# Reading the interface between a minibinder and a MarR regulator

The surface this binder covers is mostly helical, with short loops and a mix of nonpolar, polar and charged side chains. It belongs to a MarR family winged helix-turn-helix transcriptional regulator from Actinomycetes.

Target sequence: MTTVLDRLLLVTTLLGDDMTGALEREGLTTARTHLLWQLVMLGPSTQQALAVALDVTPRNVTGLVDGLEQTGFVTREPHPSDRRAILVTPTERAATLMARMQGEHAELSIALVEGLSPREVVAFEAALDVVTANLQRLLAEQP

Starting minibinder, 73 residues: MSRLAREIRRVLREEYGLDEETADVVVRFLQDPSDENRAAFWEAVYRLDNFPEDPILSRLGALVMRAEFFRDQ

Modelled complex:
Amino acid sequence: MTTVLDRLLLVTTLLGDDMTGALEREGLTTARTHLLWQLVMLGPSTQQALAVALDVTPRNVTGLVDGLEQTGFVTREPHPSDRRAILVTPTERAATLMARMQGEHAELSIALVEGLSPREVVAFEAALDVVTANLQRLLAEQP
Amino acid sequence: MSRLAREIRRVLREEYGLDEETADVVVRFLQDPSDENRAAFWEAVYRLDNFPEDPILSRLGALVMRAEFFRDQ
Repeated sequence: MTTVLDRLLLVTTLLGDDMTGALEREGLTTARTHLLWQLVMLGPSTQQALAVALDVTPRNVTGLVDGLEQTGFVTREPHPSDRRAILVTPTERAATLMARMQGEHAELSIALVEGLSPREVVAFEAALDVVTANLQRLLAEQP
Repeated sequence: MSRLAREIRRVLREEYGLDEETADVVVRFLQDPSDENRAAFWEAVYRLDNFPEDPILSRLGALVMRAEFFRDQ
């Protein structure tokens, strides 16, 4: 006998395990991947600009950039017009990986609902929104 | 505080070794994924970065990143 909760637990486990394994093989962590994605979206940036944009401490950004540089996903280059500034720039390897991940996400999104009509997809999304709201309410303090 | 939130916090602290502040940040983000709480969540994940990654942070962060990051174009 399988409940909605049991099905959600299985689905989330399968989705999480898939991504984590691939990233670890590349020498990436969740944090490094998140920063790298933000850097690709922003373009070459100083570490200070990244920290401000992401609302995180510069020290934590420095550590992540160190890891990303060590594994070949970013470079540190002198700023062309400010000798005191260092630009963190994503490499071609980073751009290729991010594009691949984005494409795989899009393909998975389509494949997951194969066999459902558009109306069924809309109904499923609405039901998931209700389940999410219920879980958030259960997590919040109640009078 | 709800019973579910207390249990999640307990598991994060006692079974996965997160400090009290970090566990609180994670639970608050799960309760209310506002921009402020999201930023606090990623700050904690950034602070705890290590390779190989801690399994609980890996699982939670990967799911959040997949759900929100790729959605935001």

Every structure and outcome here is computed, and none has been checked by experiment. Each variant is built from, and compared with, the parent sequence, meaning the best design so far.

## Helices 3 and 4 and the loop between them

Does predicted binding survive glutamate 53 to tyrosine and arginine 66 to histidine intact?

Result: No, it is predicted to weaken. The binder's Glu53 lies against target Thr29 and hydrogen bonds to Thr30, whereas tyrosine finds no stable contact. Histidine at 66 still touches target Met19 but loses the salt bridge to Asp18. Losing the loop's hold on Thr30 is a plausible cause, though the two effects cannot be separated. The parent sequence stays.

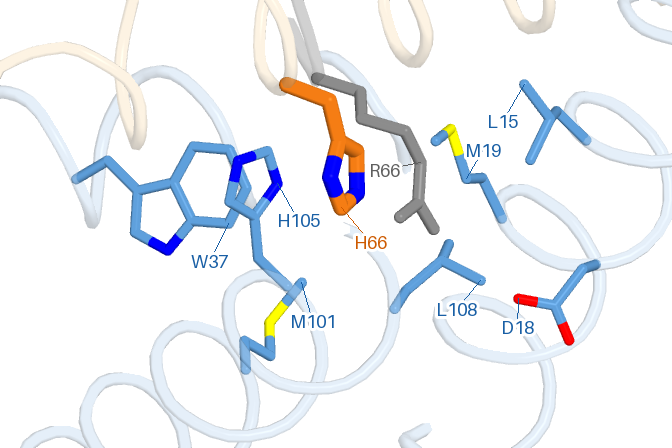
Arginine 66 to histidine, with the old side chain gray, the new one orange, and target residues including Asp18, Met19 and His105 blue. Each close-up shows one of several predicted models, with close polar atoms joined by dashes; the text follows the consensus of the predictions, so the two can differ.

True or false: combining proline 33 to valine, glutamate 43 to lysine and tyrosine 46 to histidine would outperform the parent sequence.

Result: False, it is predicted to underperform. Lysine at 43 gains a salt bridge to target Asp55 but gives up hydrogen bonds to Thr57 and Asn60. Histidine at 46 still bonds to target His34 but, being shorter than tyrosine, no longer reaches Leu35. Binder position 33 has little contact either way. The new charge pair apparently cannot make up for these losses.

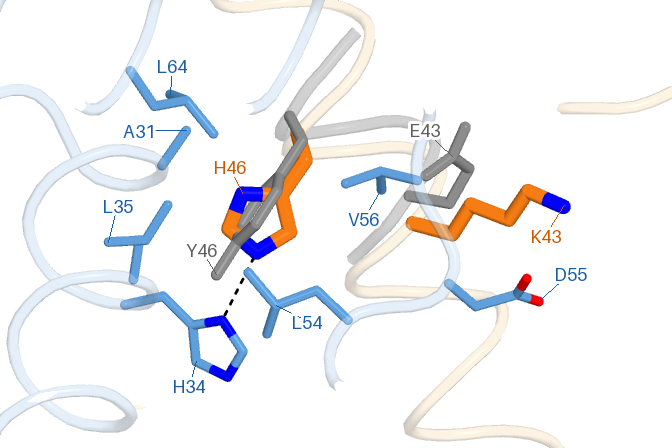
Tyrosine 46 to histidine and glutamate 43 to lysine, near target His34, Leu35 and Asp55.

Do tryptophan 42 to serine and serine 58 to valine weaken the interaction with the target?

Result: Yes, the predicted interaction weakens greatly. In the parent sequence, Trp42 rests on target Thr30 and His34, and Ser58 hydrogen bonds to target Thr20. The replacements remove a broad ring and a hydroxyl. The variant cannot be placed reliably on the target, so its contacts are unknown.

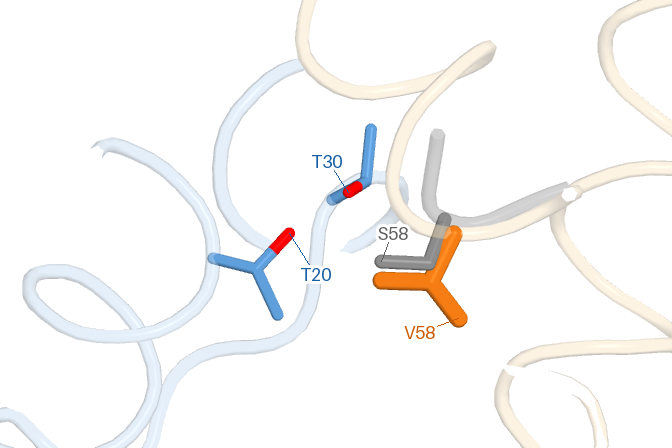
Serine 58 to valine, with target Thr20 and Thr30.

Up, down, or flat: predicted binding after methionine 1 to phenylalanine and glutamate 43 to tyrosine?

Result: Down, by a large predicted margin. The binder's first residue merely shifts its backbone hydrogen bond from target Glu141 to Gln142. Tyrosine at 43 still touches target Val56 but bonds to neither Thr57 nor Asn60, making the lost carboxylate the likelier cause.

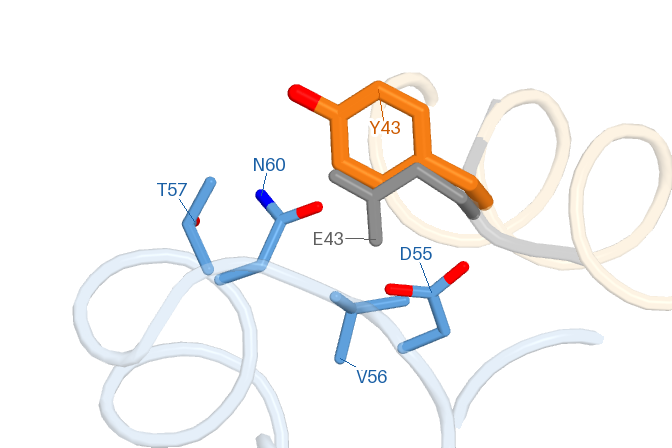
Glutamate 43 to tyrosine, beside target Val56, Thr57 and Asn60.

## The patch around target Trp37

Does predicted binding survive arginine 59 to lysine and phenylalanine 69 to methionine intact?

Result: Yes, and it is predicted to improve. Lysine preserves the salt bridge to target Asp17. Methionine keeps phenylalanine's contact with target Trp37 and also reaches Met101, perhaps because a flexible chain follows this nonpolar surface better than a rigid ring. Neither replacement is tested alone, and both enter the parent sequence.

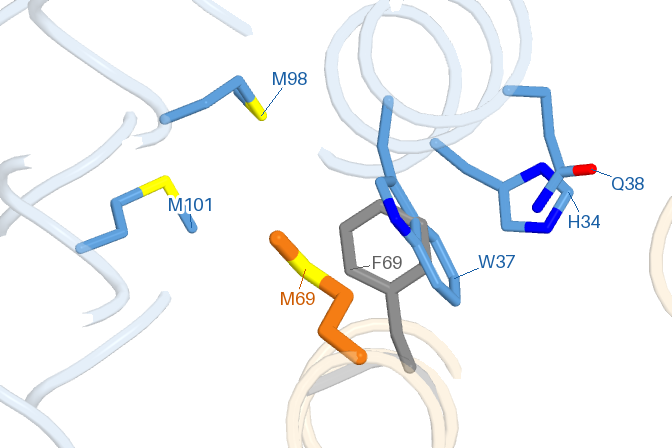
Phenylalanine 69 to methionine, near target Trp37, Met98 and Met101.

True or false: a variant with glutamine 31 to methionine, glycine 61 to serine and methionine 69 to leucine would outperform the new parent sequence.

Result: False, it is expected to bind less well. Methionine at 31 cannot repeat glutamine's hydrogen bond to the backbone of target Leu139. Leucine at 69 stays on target Trp37 but exchanges Met101 for His34, possibly for lack of reach. Serine at 61 adds a hydrogen bond to target Thr30 without rescuing the variant.

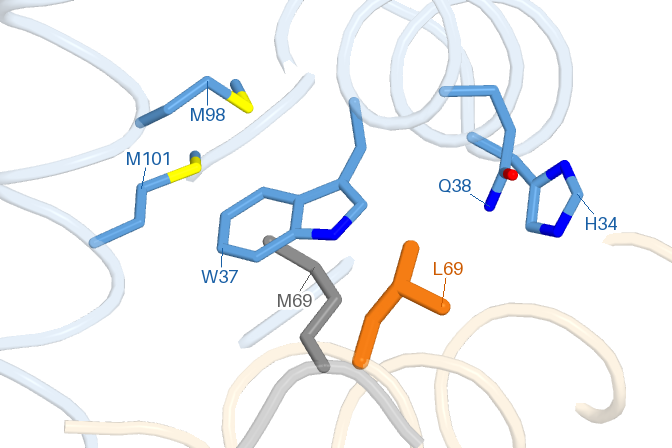
Methionine 69 to leucine, with target His34, Trp37 and Met101.

Do glutamine 31 to phenylalanine and methionine 69 to glutamate weaken the interaction?

Result: Yes, the modelled interaction weakens. Glutamate hydrogen bonds to target Trp37 but loses Met101, and its charge may be costly on a largely nonpolar patch. Phenylalanine at 31 touches target Leu139 without bonding to it, and the binder's Ser2 also lets go of target Leu138 and Leu139. Either site could account for the decline.

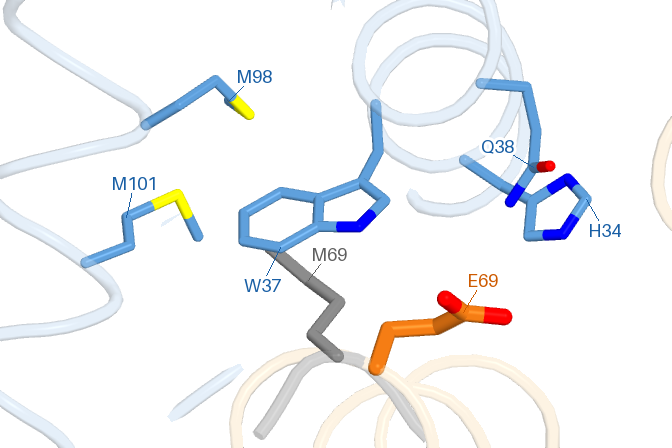
Methionine 69 to glutamate, beside target Trp37, Gln38 and Met101.

## Around target Asp55, Thr57 and Asn60

Up, down, or flat: predicted binding after glutamate 43 to aspartate, arginine 66 to tyrosine and alanine 67 to histidine?

Result: Up, in the prediction. The parent sequence's Glu43 bonds to target Asn60 and the backbone of Thr57. Aspartate keeps both bonds and recovers one to the Thr57 side chain seen in the starting design, suggesting that the shorter acid fits well. Tyrosine at 66 lies against target Met19 and His105 without the Asp18 salt bridge, which therefore seems dispensable. Binder position 67 has no lasting contact before or after. All three replacements are carried forward, with the credit undivided.

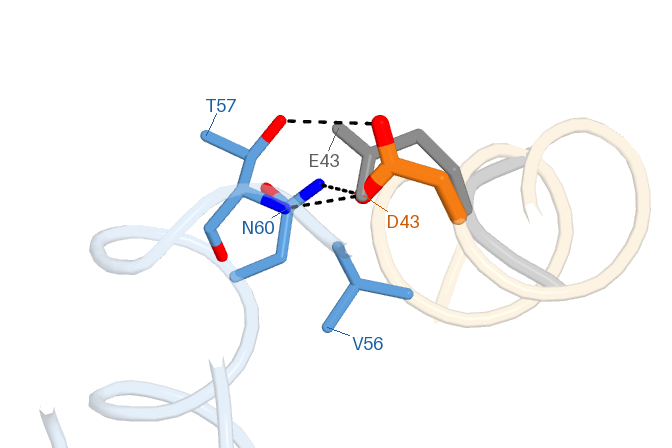
Glutamate 43 to aspartate, with target Val56, Thr57 and Asn60.

Does predicted binding survive aspartate 43 to proline and arginine 47 to tyrosine intact?

Result: No, it is predicted to weaken sharply. Proline touches target Asp55 and Val56 but loses the hydrogen bonds to Thr57 and Asn60. Lacking a backbone NH, it may also distort the binder's helix 3. Both the old and new residues at 47 only graze target Asn60.

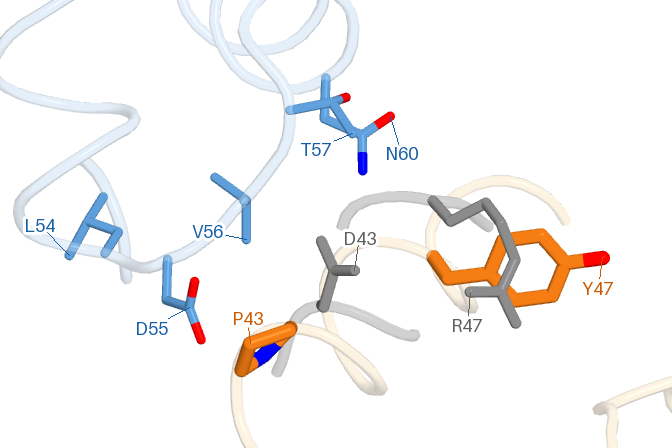
Aspartate 43 to proline and arginine 47 to tyrosine, near target Asp55, Thr57 and Asn60.

True or false: tyrosine 46 to glycine, aspartate 49 to asparagine and glutamate 53 to lysine would together outperform the parent sequence.

Result: False, predicted binding is far worse. The binder's Tyr46 nestles among target Ala31, His34, Leu35 and Leu64, a space that glycine leaves nearly empty. Asparagine at 49 reduces the salt bridge with target Arg32 to a hydrogen bond and trades Thr29 for the Gly63 backbone. Lysine at 53 loses hold of target Thr29 and Thr30. With so much changing, no single loss can take the blame.

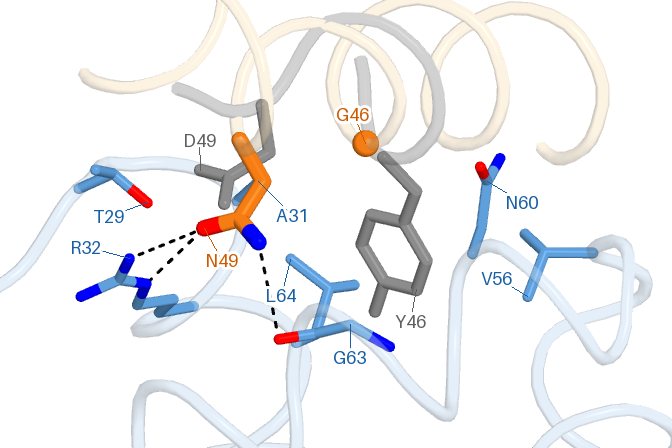
Tyrosine 46 to glycine and aspartate 49 to asparagine, among target Thr29, Ala31, Arg32 and Leu64.

Do leucine 30 to isoleucine and alanine 39 to leucine weaken the interaction?

Result: Yes, the computed interaction is weaker. Isoleucine makes fuller contact with target Leu139, and leucine at 39 touches target Asp55 as alanine does. One helical turn away, however, the binder's Asp43 loses its bonds to target Thr57 and Asn60. Extra bulk at 39 may nudge it out of position.

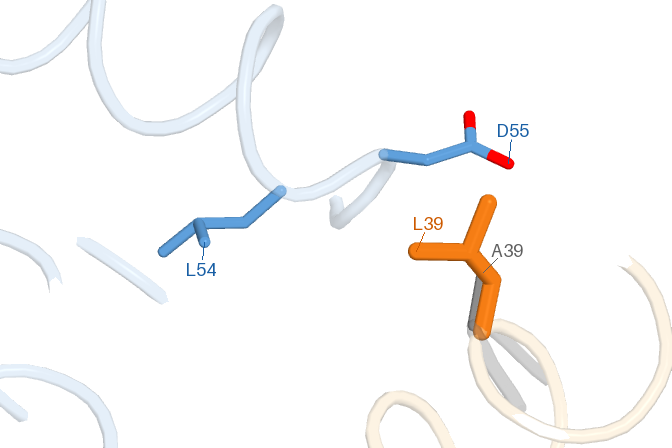
Alanine 39 to leucine, beside target Leu54 and Asp55.

## The rim and the scaffold behind it

Up, down, or flat: predicted binding after valine 27 to alanine and proline 52 to glycine?

Result: Predicted binding goes up. Binder position 27 has no regular target contact in either form, and glycine gives up proline's faint touch on target Glu24. The binder's Gln31 even loses its hydrogen bond to target Leu139, so the contacts do not explain the gain. Both replacements join the parent sequence.

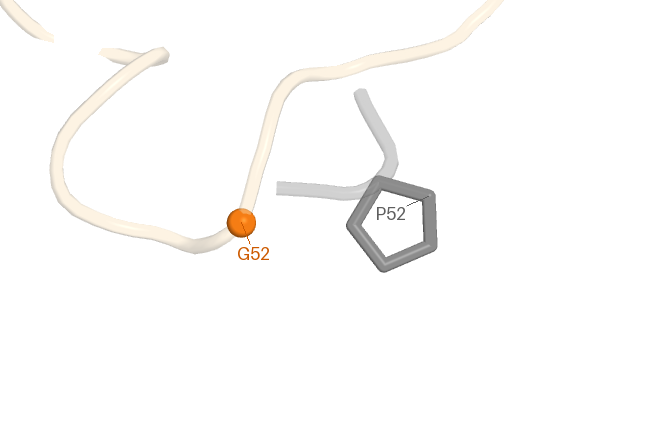
Proline 52 to glycine, with the old binder laid onto the new pose and no target residue close enough to draw.

Does predicted binding survive valine 11 to serine and leucine 30 to phenylalanine intact?

Result: Yes, it is predicted to remain about the same. Neither residue at 11 engages the target, and phenylalanine at 30, like leucine, only brushes target Leu139. With no gain, the parent sequence stays.

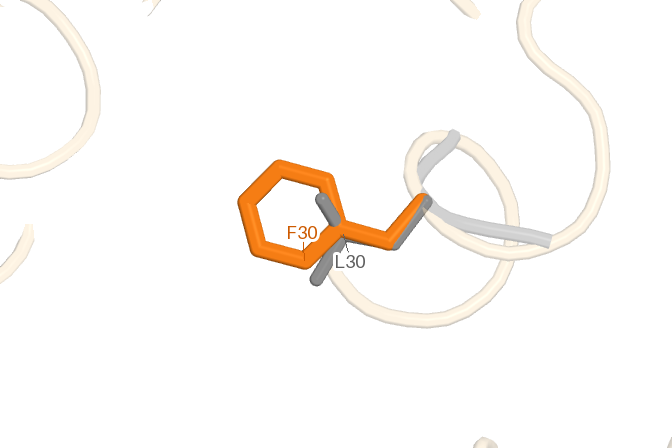
Leucine 30 to phenylalanine, with no target residue near enough to show.

True or false: a variant with isoleucine 56 to glutamate and leucine 60 to isoleucine would outperform the parent sequence.

Result: False, it is predicted to underperform. Neither position holds a target contact before or after, although the binder's Leu4 slips off target Leu138. The contacts offer little explanation, but the replacements might disturb how helix 4 sits within the binder.

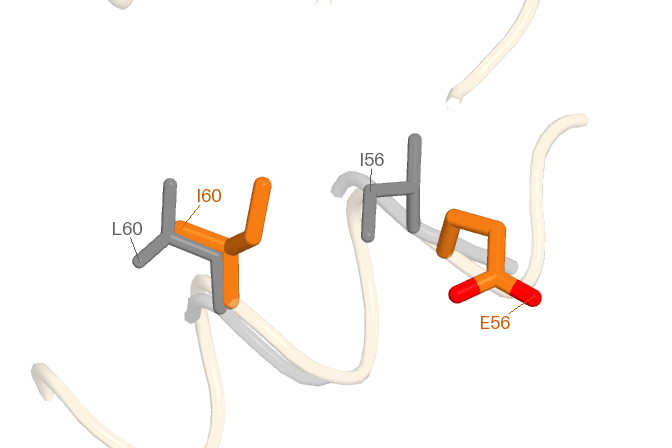
Isoleucine 56 to glutamate and leucine 60 to isoleucine, with no target residue within drawing range.

Do glutamate 7 to arginine and leucine 30 to phenylalanine weaken the interaction?

Result: No, the predicted interaction is essentially unaffected. The charge reversal at 7 involves no steady partner on the target, and phenylalanine again just skims target Leu139. Neither replacement is kept.

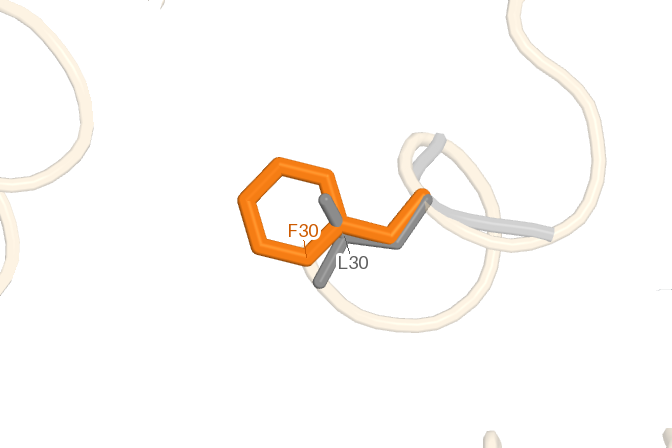
Leucine 30 to phenylalanine in this variant, with no target residue close enough to appear.

## The target-facing sides of helices 3 and 4

Up, down, or flat: predicted binding after alanine 39 to arginine and aspartate 49 to tryptophan?

Result: Down, as modelled. Arginine gains a salt bridge to target Asp55. Tryptophan abandons aspartate's links to target Thr29 and Arg32 and lies along target Arg59, Asn60, Gly63 and Leu64. Meanwhile, the binder's Asp43 loses target Val56 and Thr57. The new contacts seem to be worth less than those they displace.

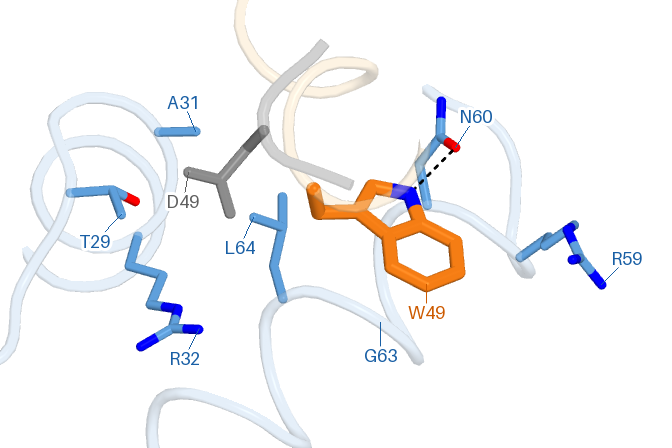
Aspartate 49 to tryptophan, among target Thr29, Arg32, Asn60 and Leu64.

Does predicted binding survive alanine 39 to lysine and serine 58 to leucine intact?

Result: No, predicted binding falls steeply. Lysine still touches target Asp55, and position 58 retains its backbone hydrogen bond to target Thr30. Yet the binder's Asp43 again loses its bonds to target Thr57 and Asn60. This fits the idea of crowding at 39, though leucine at 58 may contribute.

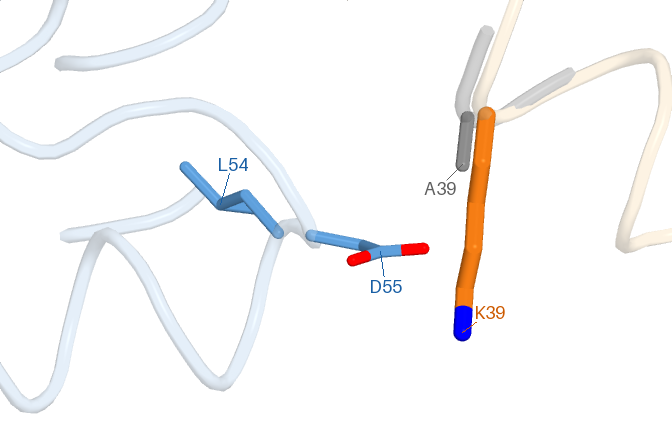
Alanine 39 to lysine, near target Leu54 and Asp55.

True or false: aspartate 43 to leucine with phenylalanine 70 to aspartate would outperform the parent sequence.

Result: False, it is predicted to do much worse. Leucine keeps contact with target Val56, but its side chain cannot hydrogen bond to Thr57 or Asn60. Aspartate at 70 retains target His105 and loses Gln102. Removing an acid from a polar site and a ring from a packing site could both be costly.

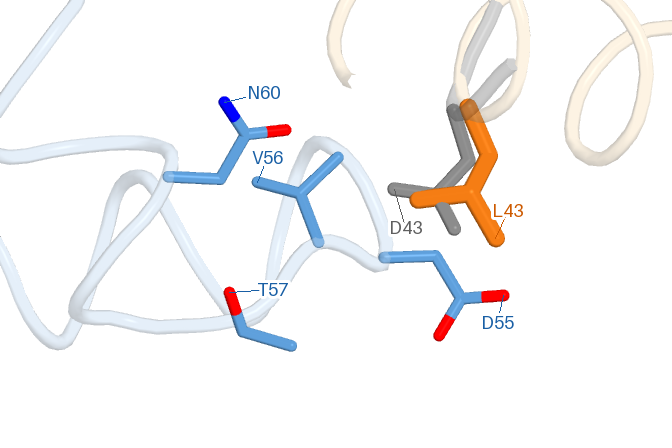
Aspartate 43 to leucine, with target Val56, Thr57 and Asn60.

## The whole interface

The best design carries valine 27 to alanine, glutamate 43 to aspartate, proline 52 to glycine, arginine 59 to lysine, arginine 66 to tyrosine, alanine 67 to histidine and phenylalanine 69 to methionine. Its predicted binding is far better than that of the starting design, and its interface is modelled with confidence.

Final sequence: MSRLAREIRRVLREEYGLDEETADVVARFLQDPSDENRAAFWDAVYRLDNFGEDPILSKLGALVMYHEMFRDQ

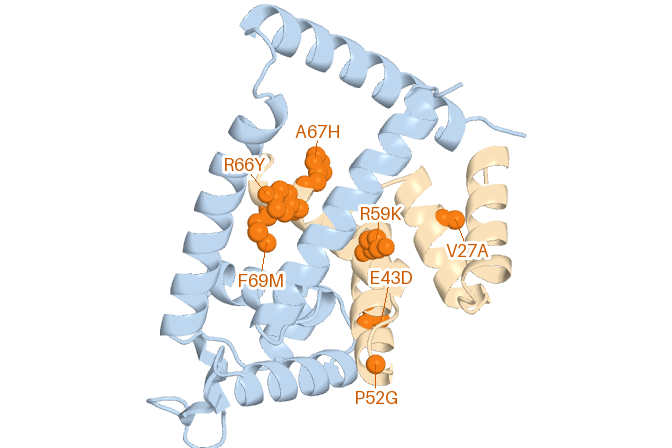
The final complex, with the target pale blue, the binder pale orange, and side chains that differ from the start as orange spheres.

What does this target want from a binder? Because the replacements come in groups, the preference at each position is an inference.

On binder helix 3, the predictions favor an acid at 43, aspartate in the best design, to hydrogen bond with target Thr57 and Asn60. They favor a small residue at 39, since every larger one tried comes with lost bonds at 43. The binder's Trp42 and Tyr46 supply aromatic bulk around target His34, while its acids at 49 and 53 engage target Thr29, Thr30 and Arg32.

On binder helix 4, the predictions favor a small serine at 58, a positive charge at 59 for target Asp17, and a flexible methionine at 69 spanning target Trp37 and Met101. Aromatic rings at 66 and 70 cover target Met19, Gln102 and His105.

The predictions argue against stripping out those acids and rings, or enlarging positions 39 and 58. They also discourage seeking a salt bridge with target Asp55 at the expense of the hydrogen bonds to Thr57. Binder positions 7, 11 and 30 tolerate some change, but other residues with little or no target contact can move predicted binding in either direction.